# A minibinder for a thioredoxin domain-containing protein, followed substitution by substitution

The target is a thioredoxin domain-containing protein from Paenibacillus.

Target sequence: MQSPVKKELPDFLKPQNHWMIGDYLPNITIDPQSSLKLYDLIDRYLIVAVVSTTCAPCLEAMEIVNEFIESFPGYRLVILIETDDETFERAKEAFHESALLYHVPDRVLVEELKIFGYPWSYGINIEGQIIAHATCGVRRMFMNVVEPFHRFHREIR

Starting binder, the first template: MVSEEEREKLSELVSKFLKKKLGEDIEVARLFYPGNPNPLGFYLPPLDEIITIPESKFDEVKKYIKEYLKKN

Predicted complex (target, then binder):
């Protein structure tokens, strides 16, 4: 790739800070009632999908993730949903029954997990280190997040 | 308040600008941040970059890009 990134971009289009590959995803509390933390769900790895029910591109993301869960039920994946209580109950009905879903307030996702926008996904290793990330609002990009973990599931059809 | 139709139009304009500036084969995926202010967000996979435009800048961005596209 040529260095088009070095061409001057106006201030309003300059990159924003975000977690990079190699960074450790914060071990946030995802269910205060049980004191469950994000890292408690890691089993060799964890795919983390972050969506909001008020987010227009998140409808496609939820469909993409749900179809993946239905097609590949053995993958270690959690969905963190910014929503309200009533809508969360409907989201639980819409997702496949094997899905791990947690209602996480926007404040926790923004201030502690430090997301920059919805929808997003991370693939983290056993130590919580990010090894892949991309939006889960585009199927090919989400599958790139999943791809590093296929080695744990080579028998799955 | 900026309508979803206006946000869609601006998103298309920004995507066109980015492809002209950085290459026609660059991918651009839209991100959403539902806070207030409610920015437009874009993910650029080849660059692993995220760009946001706050609502307060929409008119400025529109003007800048339209002027840029006239020259090309």
């Amino acid at each position: 790739m040529q260095s088009p990134v070095k061409k001057e971009l106006p201030d309003f289009l300059k990159p924003q800070n975000h977690w990079m590959i190699g960074d450790y995803l914060p071990n946030i509390t995802i269910d205060p009632q049980s004191s469950l933390k994000l890292y408690d769900l890691i089993d060799r790895y964890l795919i983390v999908a972050v969506v909001s029910t008020t987010c227009a591109p998140c409808l496609e993301a939820m469909e993409i993730v749900n179809e993946f869960i239905e097609s590949f039920p053995g993958y270690r994946l959690v969905i963190l949903i910014e929503t309200d209580d009533e809508t969360f109950e409907r989201a639980k009905e819409a997702f496949h029954e094997s899905a791990l879903l947690y209602h996480v307030p926007d404040r926790v996702l923004v201030e502690e997990l430090k997301i920059f926008g919805y929808p997003w996904s991370y693939g983290i290793n056993i130590e919580g280190q990010i090894i892949a990330h991309a939006t889960c609002g585009v199927r090919r990009m989400f599958m790139n997040v999943v791809e590093p973990f296929h080695r744990f599931h080579r028998e799955i059809r | 308040m900026v309508s979803e139709e206006e946000r869609e139009k601006l998103s298309e304009l920004v995507s066109k600008f980015l492809k002209k500036k950085l290459g026609e084969d660059i991918e651009v995926a839209r991100l959403f941040y539902p806070g207030n202010p409610n920015p437009l967000g874009f993910y650029l996979p080849p660059l692993d970059e995220i760009i946001t435009i706050p609502e307060s800048k929409f008119d400025e961005v529109k003007k800048y890009i339209k002027e840029y596209l006239k020259k090309n």

All structures and all effects on binding described here come from a prediction model, not from a laboratory test.

## 1. p.Glu27Asp + p.Phe32Arg + p.Tyr43Asp

Introduce p.Glu27Asp + p.Phe32Arg + p.Tyr43Asp and what you get is a predicted decline in binding, so the template stands. In it, strand residue Glu27 pairs with the target's Arg140, Phe32 packs on Thr54, Cys55 and Pro57, and Tyr43 covers Trp120, Ala134 and Met141. The mutant has no reliably placed interface to compare. Putting charge where two aromatic rings sat probably costs packing, though the three effects can't be separated.

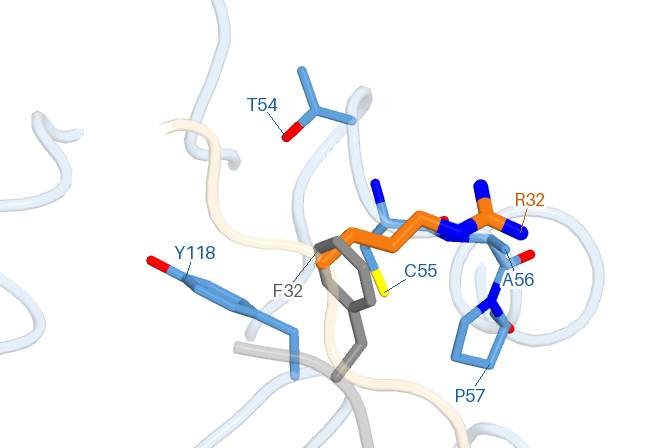
Close-up of p.Phe32Arg laid onto the earlier design's pose, with the old side chain in gray, the new one in orange and target residues, including Cys55, Pro57 and Tyr118, in blue. Dashes in these pictures mark polar contacts in a single prediction; only those that persist from model to model count as bonds in the text.

## 2. p.Phe32Leu

Relative to the template, p.Phe32Leu alone seems to disfavor complex formation with the target, and it is not kept. Phe32 lies on the binder's first strand, where its ring packs on the target's Thr54, Cys55 and Pro57 while its backbone hydrogen-bonds with that of Tyr118. The model gives no trustworthy placement for Leu32. Leucine is still hydrophobic, so the missing aromatic ring is a likely reason.

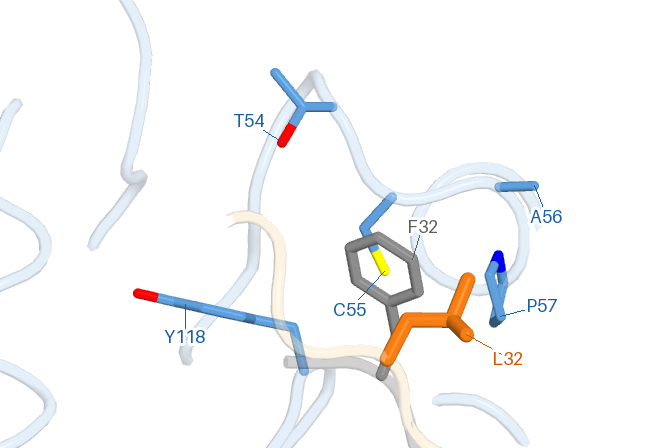
Close-up of p.Phe32Leu beside target residues Thr54, Cys55, Pro57 and Tyr118.

## 3. p.Leu18Ile + p.Phe32Ile + p.Ile50Met

The p.Leu18Ile + p.Phe32Ile + p.Ile50Met variant's affinity probably sinks below the template's, which remains in place. Leu18, on helix 1, only grazes the target's Leu13. Ile50, on the third strand, does more: it packs on His18, Phe116 and Trp120 and shares a backbone hydrogen bond with Gln16. The mutant's own contacts can't be read with confidence. Losing the ring at position 32 may again contribute, but the other two substitutions are not ruled out.

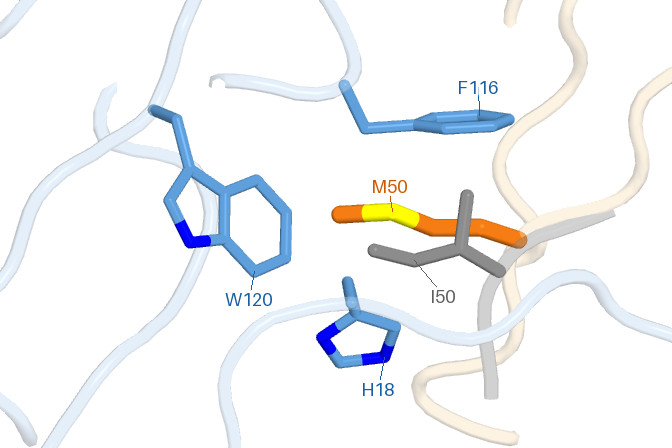
Close-up of p.Ile50Met beside target residues His18, Phe116 and Trp120.

## 4. p.Pro45Asp

Note re p.Pro45Asp: it is predicted to improve affinity for the target by a large margin, and it becomes part of the template. Pro45, on the second strand, packs only on the target's Met141. Asp45 keeps that contact and adds a salt bridge with Arg140, which Glu27 already engages. A second negative charge beside this arginine plausibly explains the gain. Elsewhere, the binder's Tyr33 side chain now hydrogen-bonds to the backbone of the target's Phe116.

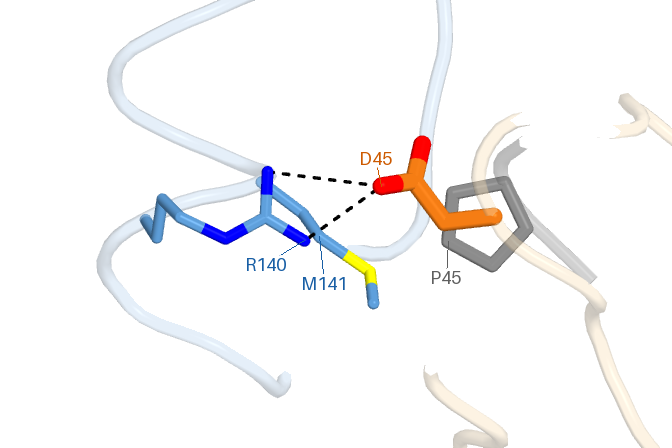
Close-up of p.Pro45Asp beside target residues Arg140 and Met141.

## 5. p.Leu22Val + p.Glu49Gly + p.Tyr64Ile

Introduce p.Leu22Val + p.Glu49Gly + p.Tyr64Ile and what you get is a predicted decline in binding; the template is unchanged. On helix 1, Leu22 packs on the target's Val5 and Glu8, whereas Val22 just brushes Leu9. On strand 3, Gly49 gives up a hydrogen bond to Ser3 and packing on Val5 and Pro15. On helix 2, Ile64 keeps Phe12 but loses Pro10. All three new side chains are smaller, so reduced coverage is a reasonable inference, with no single culprit.

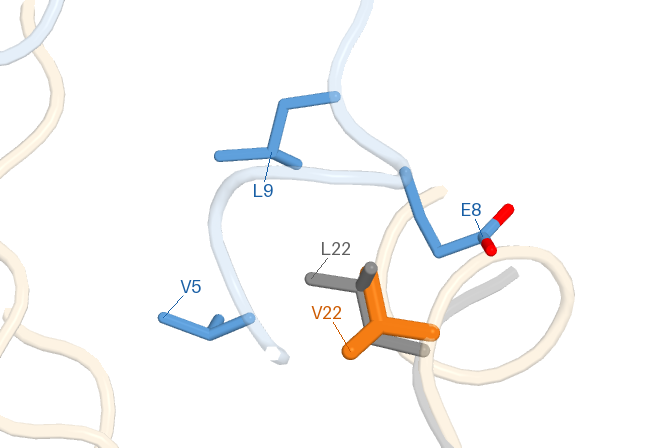
Close-up of p.Leu22Val beside target residues Val5, Glu8 and Leu9.

## 6. p.Leu22Tyr + p.Tyr43Ile + p.Glu49Lys

Relative to the template, p.Leu22Tyr + p.Tyr43Ile + p.Glu49Lys seems to disfavor complex formation with the target strongly, and none of it is retained. The substitutions touch helix 1, strand 2 and strand 3, where the template meets the target's Val5 and Glu8, then Trp120, Ala134 and Met141, then Ser3, Val5 and Pro15. The mutant's interface is too uncertain to interpret. Replacing aromatic Tyr43 with an aliphatic residue may weaken the packing around Trp120, but the trio hides each share.

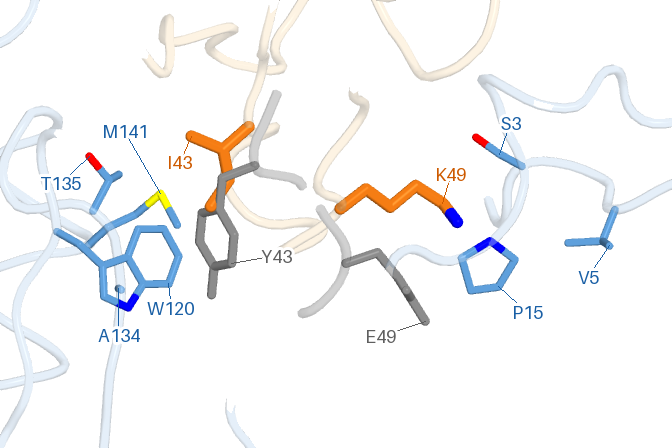
Close-up of p.Tyr43Ile and p.Glu49Lys beside target residues Ser3, Val5, Trp120, Ala134 and Met141.

## 7. p.Leu22Ile

The p.Leu22Ile variant's affinity probably stays level with the template's, and the template keeps its leucine. This helix 1 position packs on the target's Val5 and Glu8; Ile22 holds on to Val5 and lets go of Glu8. Leucine and isoleucine are equally greasy and similar in size, which likely accounts for the small difference.

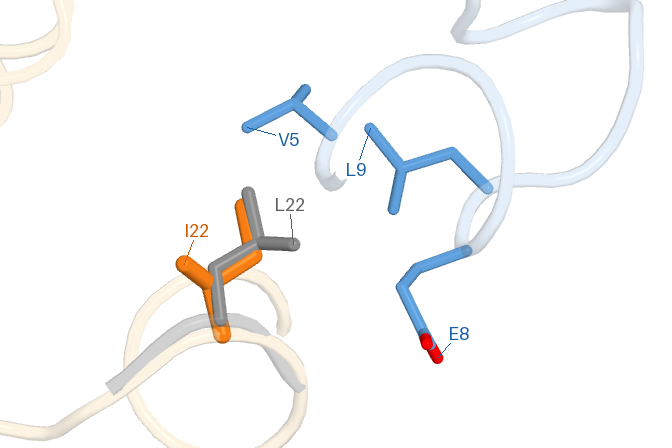
Close-up of p.Leu22Ile beside target residues Val5, Glu8 and Leu9.

## 8. p.Ser11Phe + p.Phe32Tyr + p.Ile51Val

Note re p.Ser11Phe + p.Phe32Tyr + p.Ile51Val: together they are predicted to improve affinity for the target, and all three join the template. Position 11, on helix 1, has no steady target contact before or after. Tyr32 keeps its aromatic packing on Cys55 and Pro57 and its backbone bond with Tyr118, losing only Thr54. On strand 3, Val51 still packs on Leu13 and adds Lys14. The binder's Phe17 also shifts, toward the target's Pro10 and Phe12. These contacts don't reveal which substitution helps.

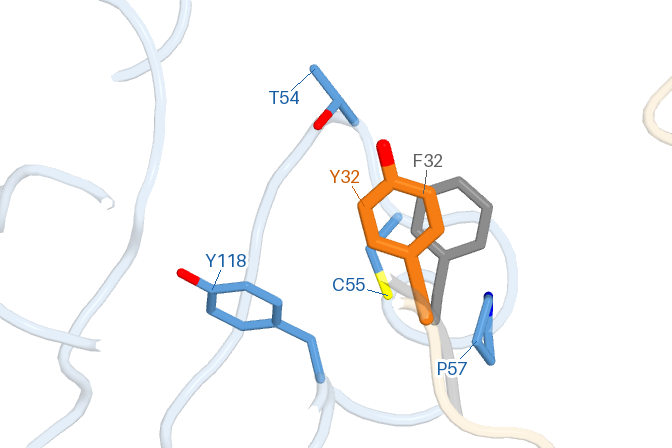
Close-up of p.Phe32Tyr beside target residues Thr54, Cys55, Pro57 and Tyr118.

## 9. p.Tyr33Ala + p.Glu49Ile + p.Val61Ile

Introduce p.Tyr33Ala + p.Glu49Ile + p.Val61Ile and what you get is no predicted shift in binding, so the template carries on as it was. In the loop after strand 1, Ala33 merely skims the target's Phe116 and Gly117, where Tyr33 packed. Ile49 trades a salt bridge with Lys6 for packing on Leu9. On helix 2, Ile61 stays on Phe12 just as Val61 did. Losses and gains may offset one another here.

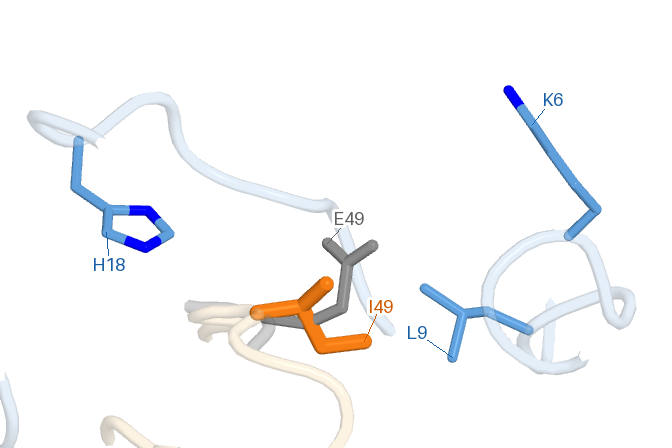
Close-up of p.Glu49Ile beside target residues Lys6, Leu9 and His18.

## 10. p.Glu27Lys

Relative to the template, p.Glu27Lys seems to disfavor complex formation with the target, and Glu27 is retained. On strand 1, Glu27 forms a salt bridge with the target's Arg140 and packs on Met141. Lys27 loses the salt bridge and keeps only a faint touch on Met141. Two positive charges repel, so lysine is probably a poor neighbor for this arginine.

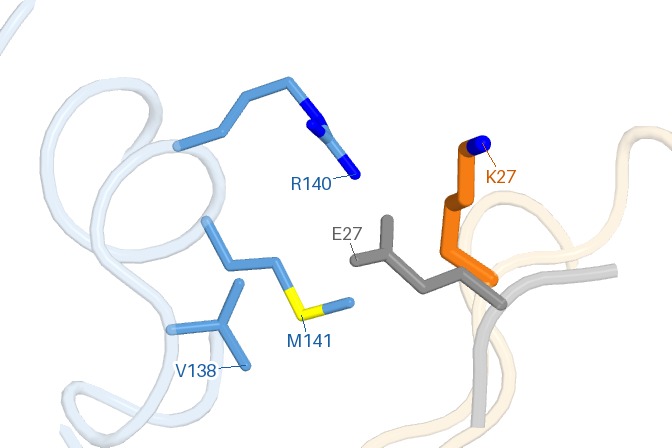
Close-up of p.Glu27Lys beside target residues Val138, Arg140 and Met141.

## 11. p.Val61Ala

The p.Val61Ala variant's affinity probably rises above the template's, and Ala61 is carried forward. The residue sits on helix 2 and packs on the target's Phe12 with either side chain. Around it, helix 1 resettles: the binder's Phe17 moves from Phe12 to Leu13, while Leu18 and Lys21 now pack on Leu9. The smaller alanine may give the helices room to adjust, though the contacts alone don't prove it.

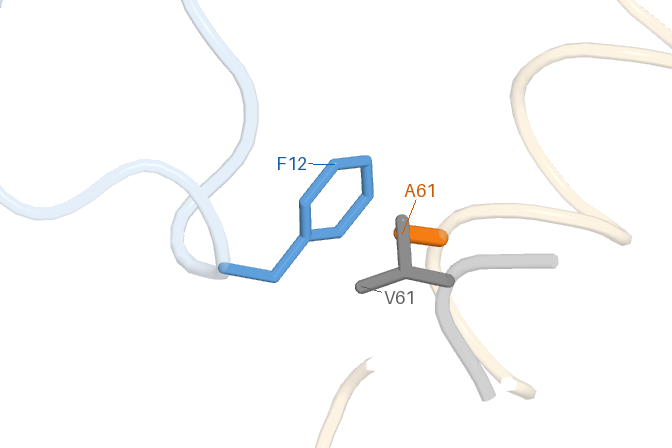
Close-up of p.Val61Ala beside target residue Phe12.

## 12. p.Val51Glu

Note re p.Val51Glu: it is predicted to leave affinity for the target as is, and Val51 stays in the template. This strand 3 residue packs on the target's Leu13 and Lys14; Glu51 packs on Leu9 and Pro15 instead. The neighboring Thr52 side chain gains a hydrogen bond to the backbone of Lys14, while Phe17 loses Leu13. One set of contacts seems to make up for the other.

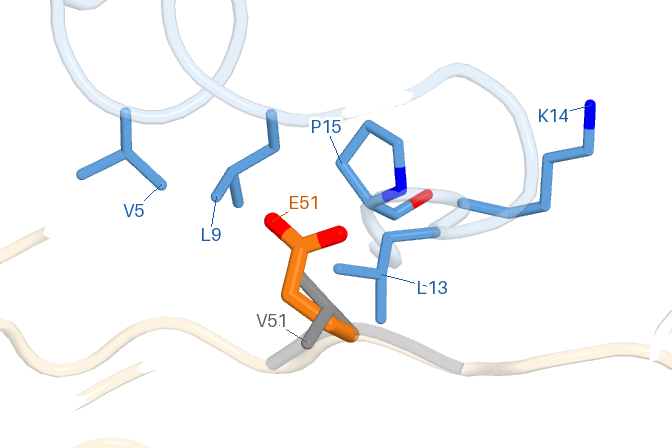
Close-up of p.Val51Glu beside target residues Leu9, Leu13, Lys14 and Pro15.

## 13. p.Thr52Ser

Introduce p.Thr52Ser and what you get is no predicted shift in binding; the template retains threonine. On strand 3, Thr52 shares a backbone hydrogen bond with the target's Lys14, and its side chain hydrogen-bonds to Gln16 and packs on it. Ser52 preserves both hydrogen bonds and loses only the packing. Both residues carry a hydroxyl, which likely explains why the swap is tolerated.

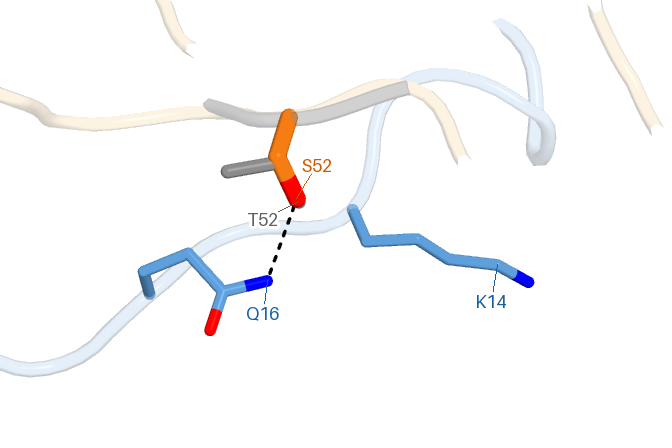
Close-up of p.Thr52Ser beside target residues Lys14 and Gln16.

## 14. p.Tyr32Leu + p.Phe42Tyr + p.Glu49Pro

Relative to the template, p.Tyr32Leu + p.Phe42Tyr + p.Glu49Pro seems to disfavor complex formation with the target by a wide margin, and the template stays put. Leu32 keeps Cys55 and the backbone bond with Tyr118 but drops its packing on Pro57 and Tyr118. On strand 2, Tyr42 no longer reaches Leu13. Pro49 loses Ser3 and Val5. Loss of the ring at position 32 is a plausible contributor, but not an isolated one.

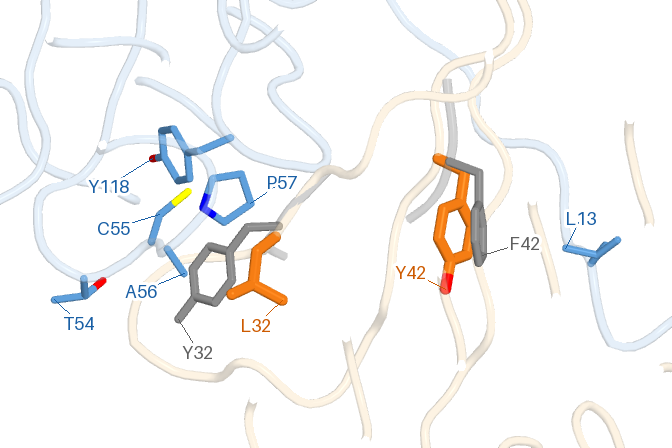
Close-up of p.Tyr32Leu and p.Phe42Tyr beside target residues Leu13, Cys55, Pro57 and Tyr118.

## 15. p.Phe42Val + p.Asp48Glu + p.Ala61Glu

The p.Phe42Val + p.Asp48Glu + p.Ala61Glu variant's affinity probably sinks far below the template's, and nothing is carried over. Val42 loses the target's Leu13. On strand 3, Asp48 bonds to His18 through both backbone and side chain, and to His133; Glu48 keeps only His133. Glu61 still packs on Phe12. The lost contacts with His18 and Leu13 may drive the drop, in proportions the trio can't reveal.

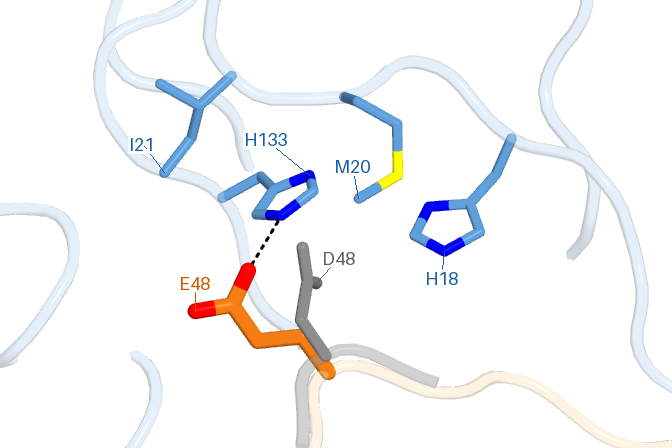
Close-up of p.Asp48Glu beside target residues His18, Met20, Ile21 and His133.

## 16. p.Pro34Arg

Note re p.Pro34Arg: it is predicted to leave affinity for the target as is, so Pro34 remains. This loop residue packs on the target's Tyr118. Arg34 swaps that for a hydrogen bond to Thr54 and salt bridges with Glu82 and Asp106. The charges match well, yet no gain follows, and the contacts don't explain why.

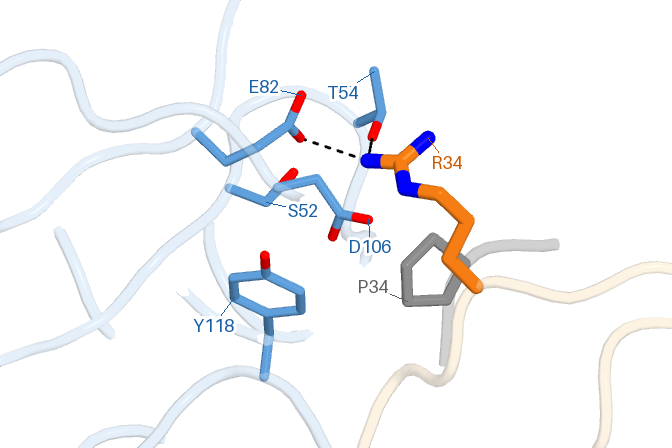
Close-up of p.Pro34Arg beside target residues Thr54, Glu82, Asp106 and Tyr118.

## 17. p.Asp48Asn + p.Thr52Glu + p.Ile53Pro

Introduce p.Asp48Asn + p.Thr52Glu + p.Ile53Pro and what you get is a large predicted decline in binding, which leaves the template untouched. All three lie on strand 3. Asn48 keeps His133 but loses His18, Glu52 loses its side-chain hydrogen bond to Gln16, and Pro53 still packs on Phe12 and Leu13. The binder's Ile50 also comes away from Trp120. Proline fits poorly within a strand, so it may be partly to blame.

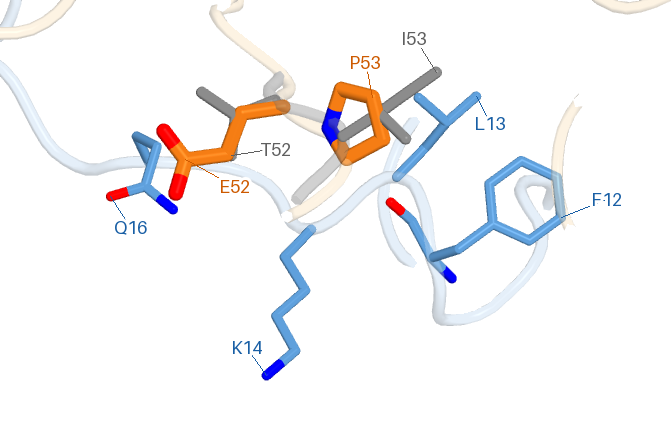
Close-up of p.Thr52Glu and p.Ile53Pro beside target residues Phe12, Leu13, Lys14 and Gln16.

## 18. p.Glu4Ser

Relative to the template, p.Glu4Ser seems to leave complex formation with the target unaffected, and Glu4 stays. Near the start of helix 1, Glu4 has only a passing touch on the target's Ala56, and Ser4 has no steady contact at all. With so little at stake, a neutral result is unsurprising.

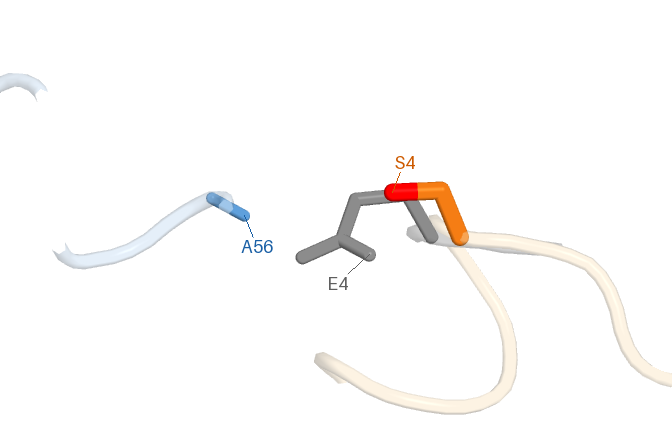
Close-up of p.Glu4Ser beside target residue Ala56.

## The final design

The last template is the best design overall, predicted to bind far better than the starting one. It carries p.Ser11Phe + p.Phe32Tyr + p.Pro45Asp + p.Ile51Val + p.Val61Ala.

Final binder: MVSEEEREKLFELVSKFLKKKLGEDIEVARLYYPGNPNPLGFYLDPLDEIVTIPESKFDEAKKYIKEYLKKN

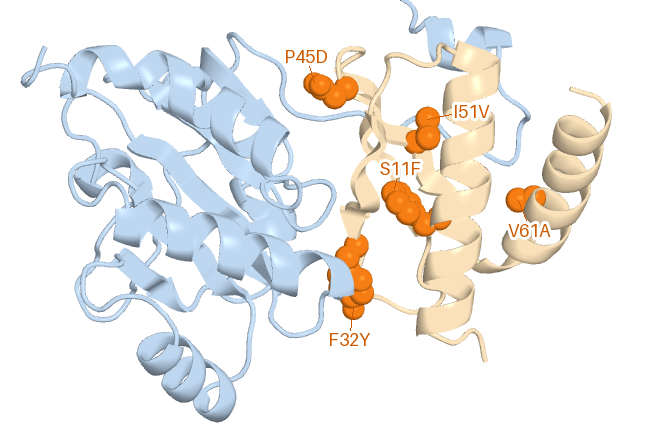
The whole final complex, with the target in pale blue, the binder in pale orange and the side chains that differ from the start as orange spheres.

## What this target wants from a binder

The predictions favor negative charge facing the target's Arg140. Asp45 brings a large gain by itself, and Glu27 should not become lysine.

Position 32 favors an aromatic residue against Cys55 and Pro57. Leucine alone is worse than phenylalanine there, and every other mutant that loses the ring also declines.

Tyr43, against Trp120, Ala134 and Met141, and Phe42, against Leu13, look worth keeping, as does Asp48 beside His18 and His133. Their replacements appear only in declining combinations, so that advice is tentative. The same doubt covers Ile50 and proline within strand 3.

The helices favor hydrophobic side chains over the target's Leu9, Pro10, Phe12 and Leu13. Position 61 prefers alanine to valine, and position 22 accepts leucine or isoleucine.

Positions 4, 34, 51 and 52 tolerate the single substitutions tried. Arg34 is the caution: new salt bridges on the model do not guarantee a predicted gain.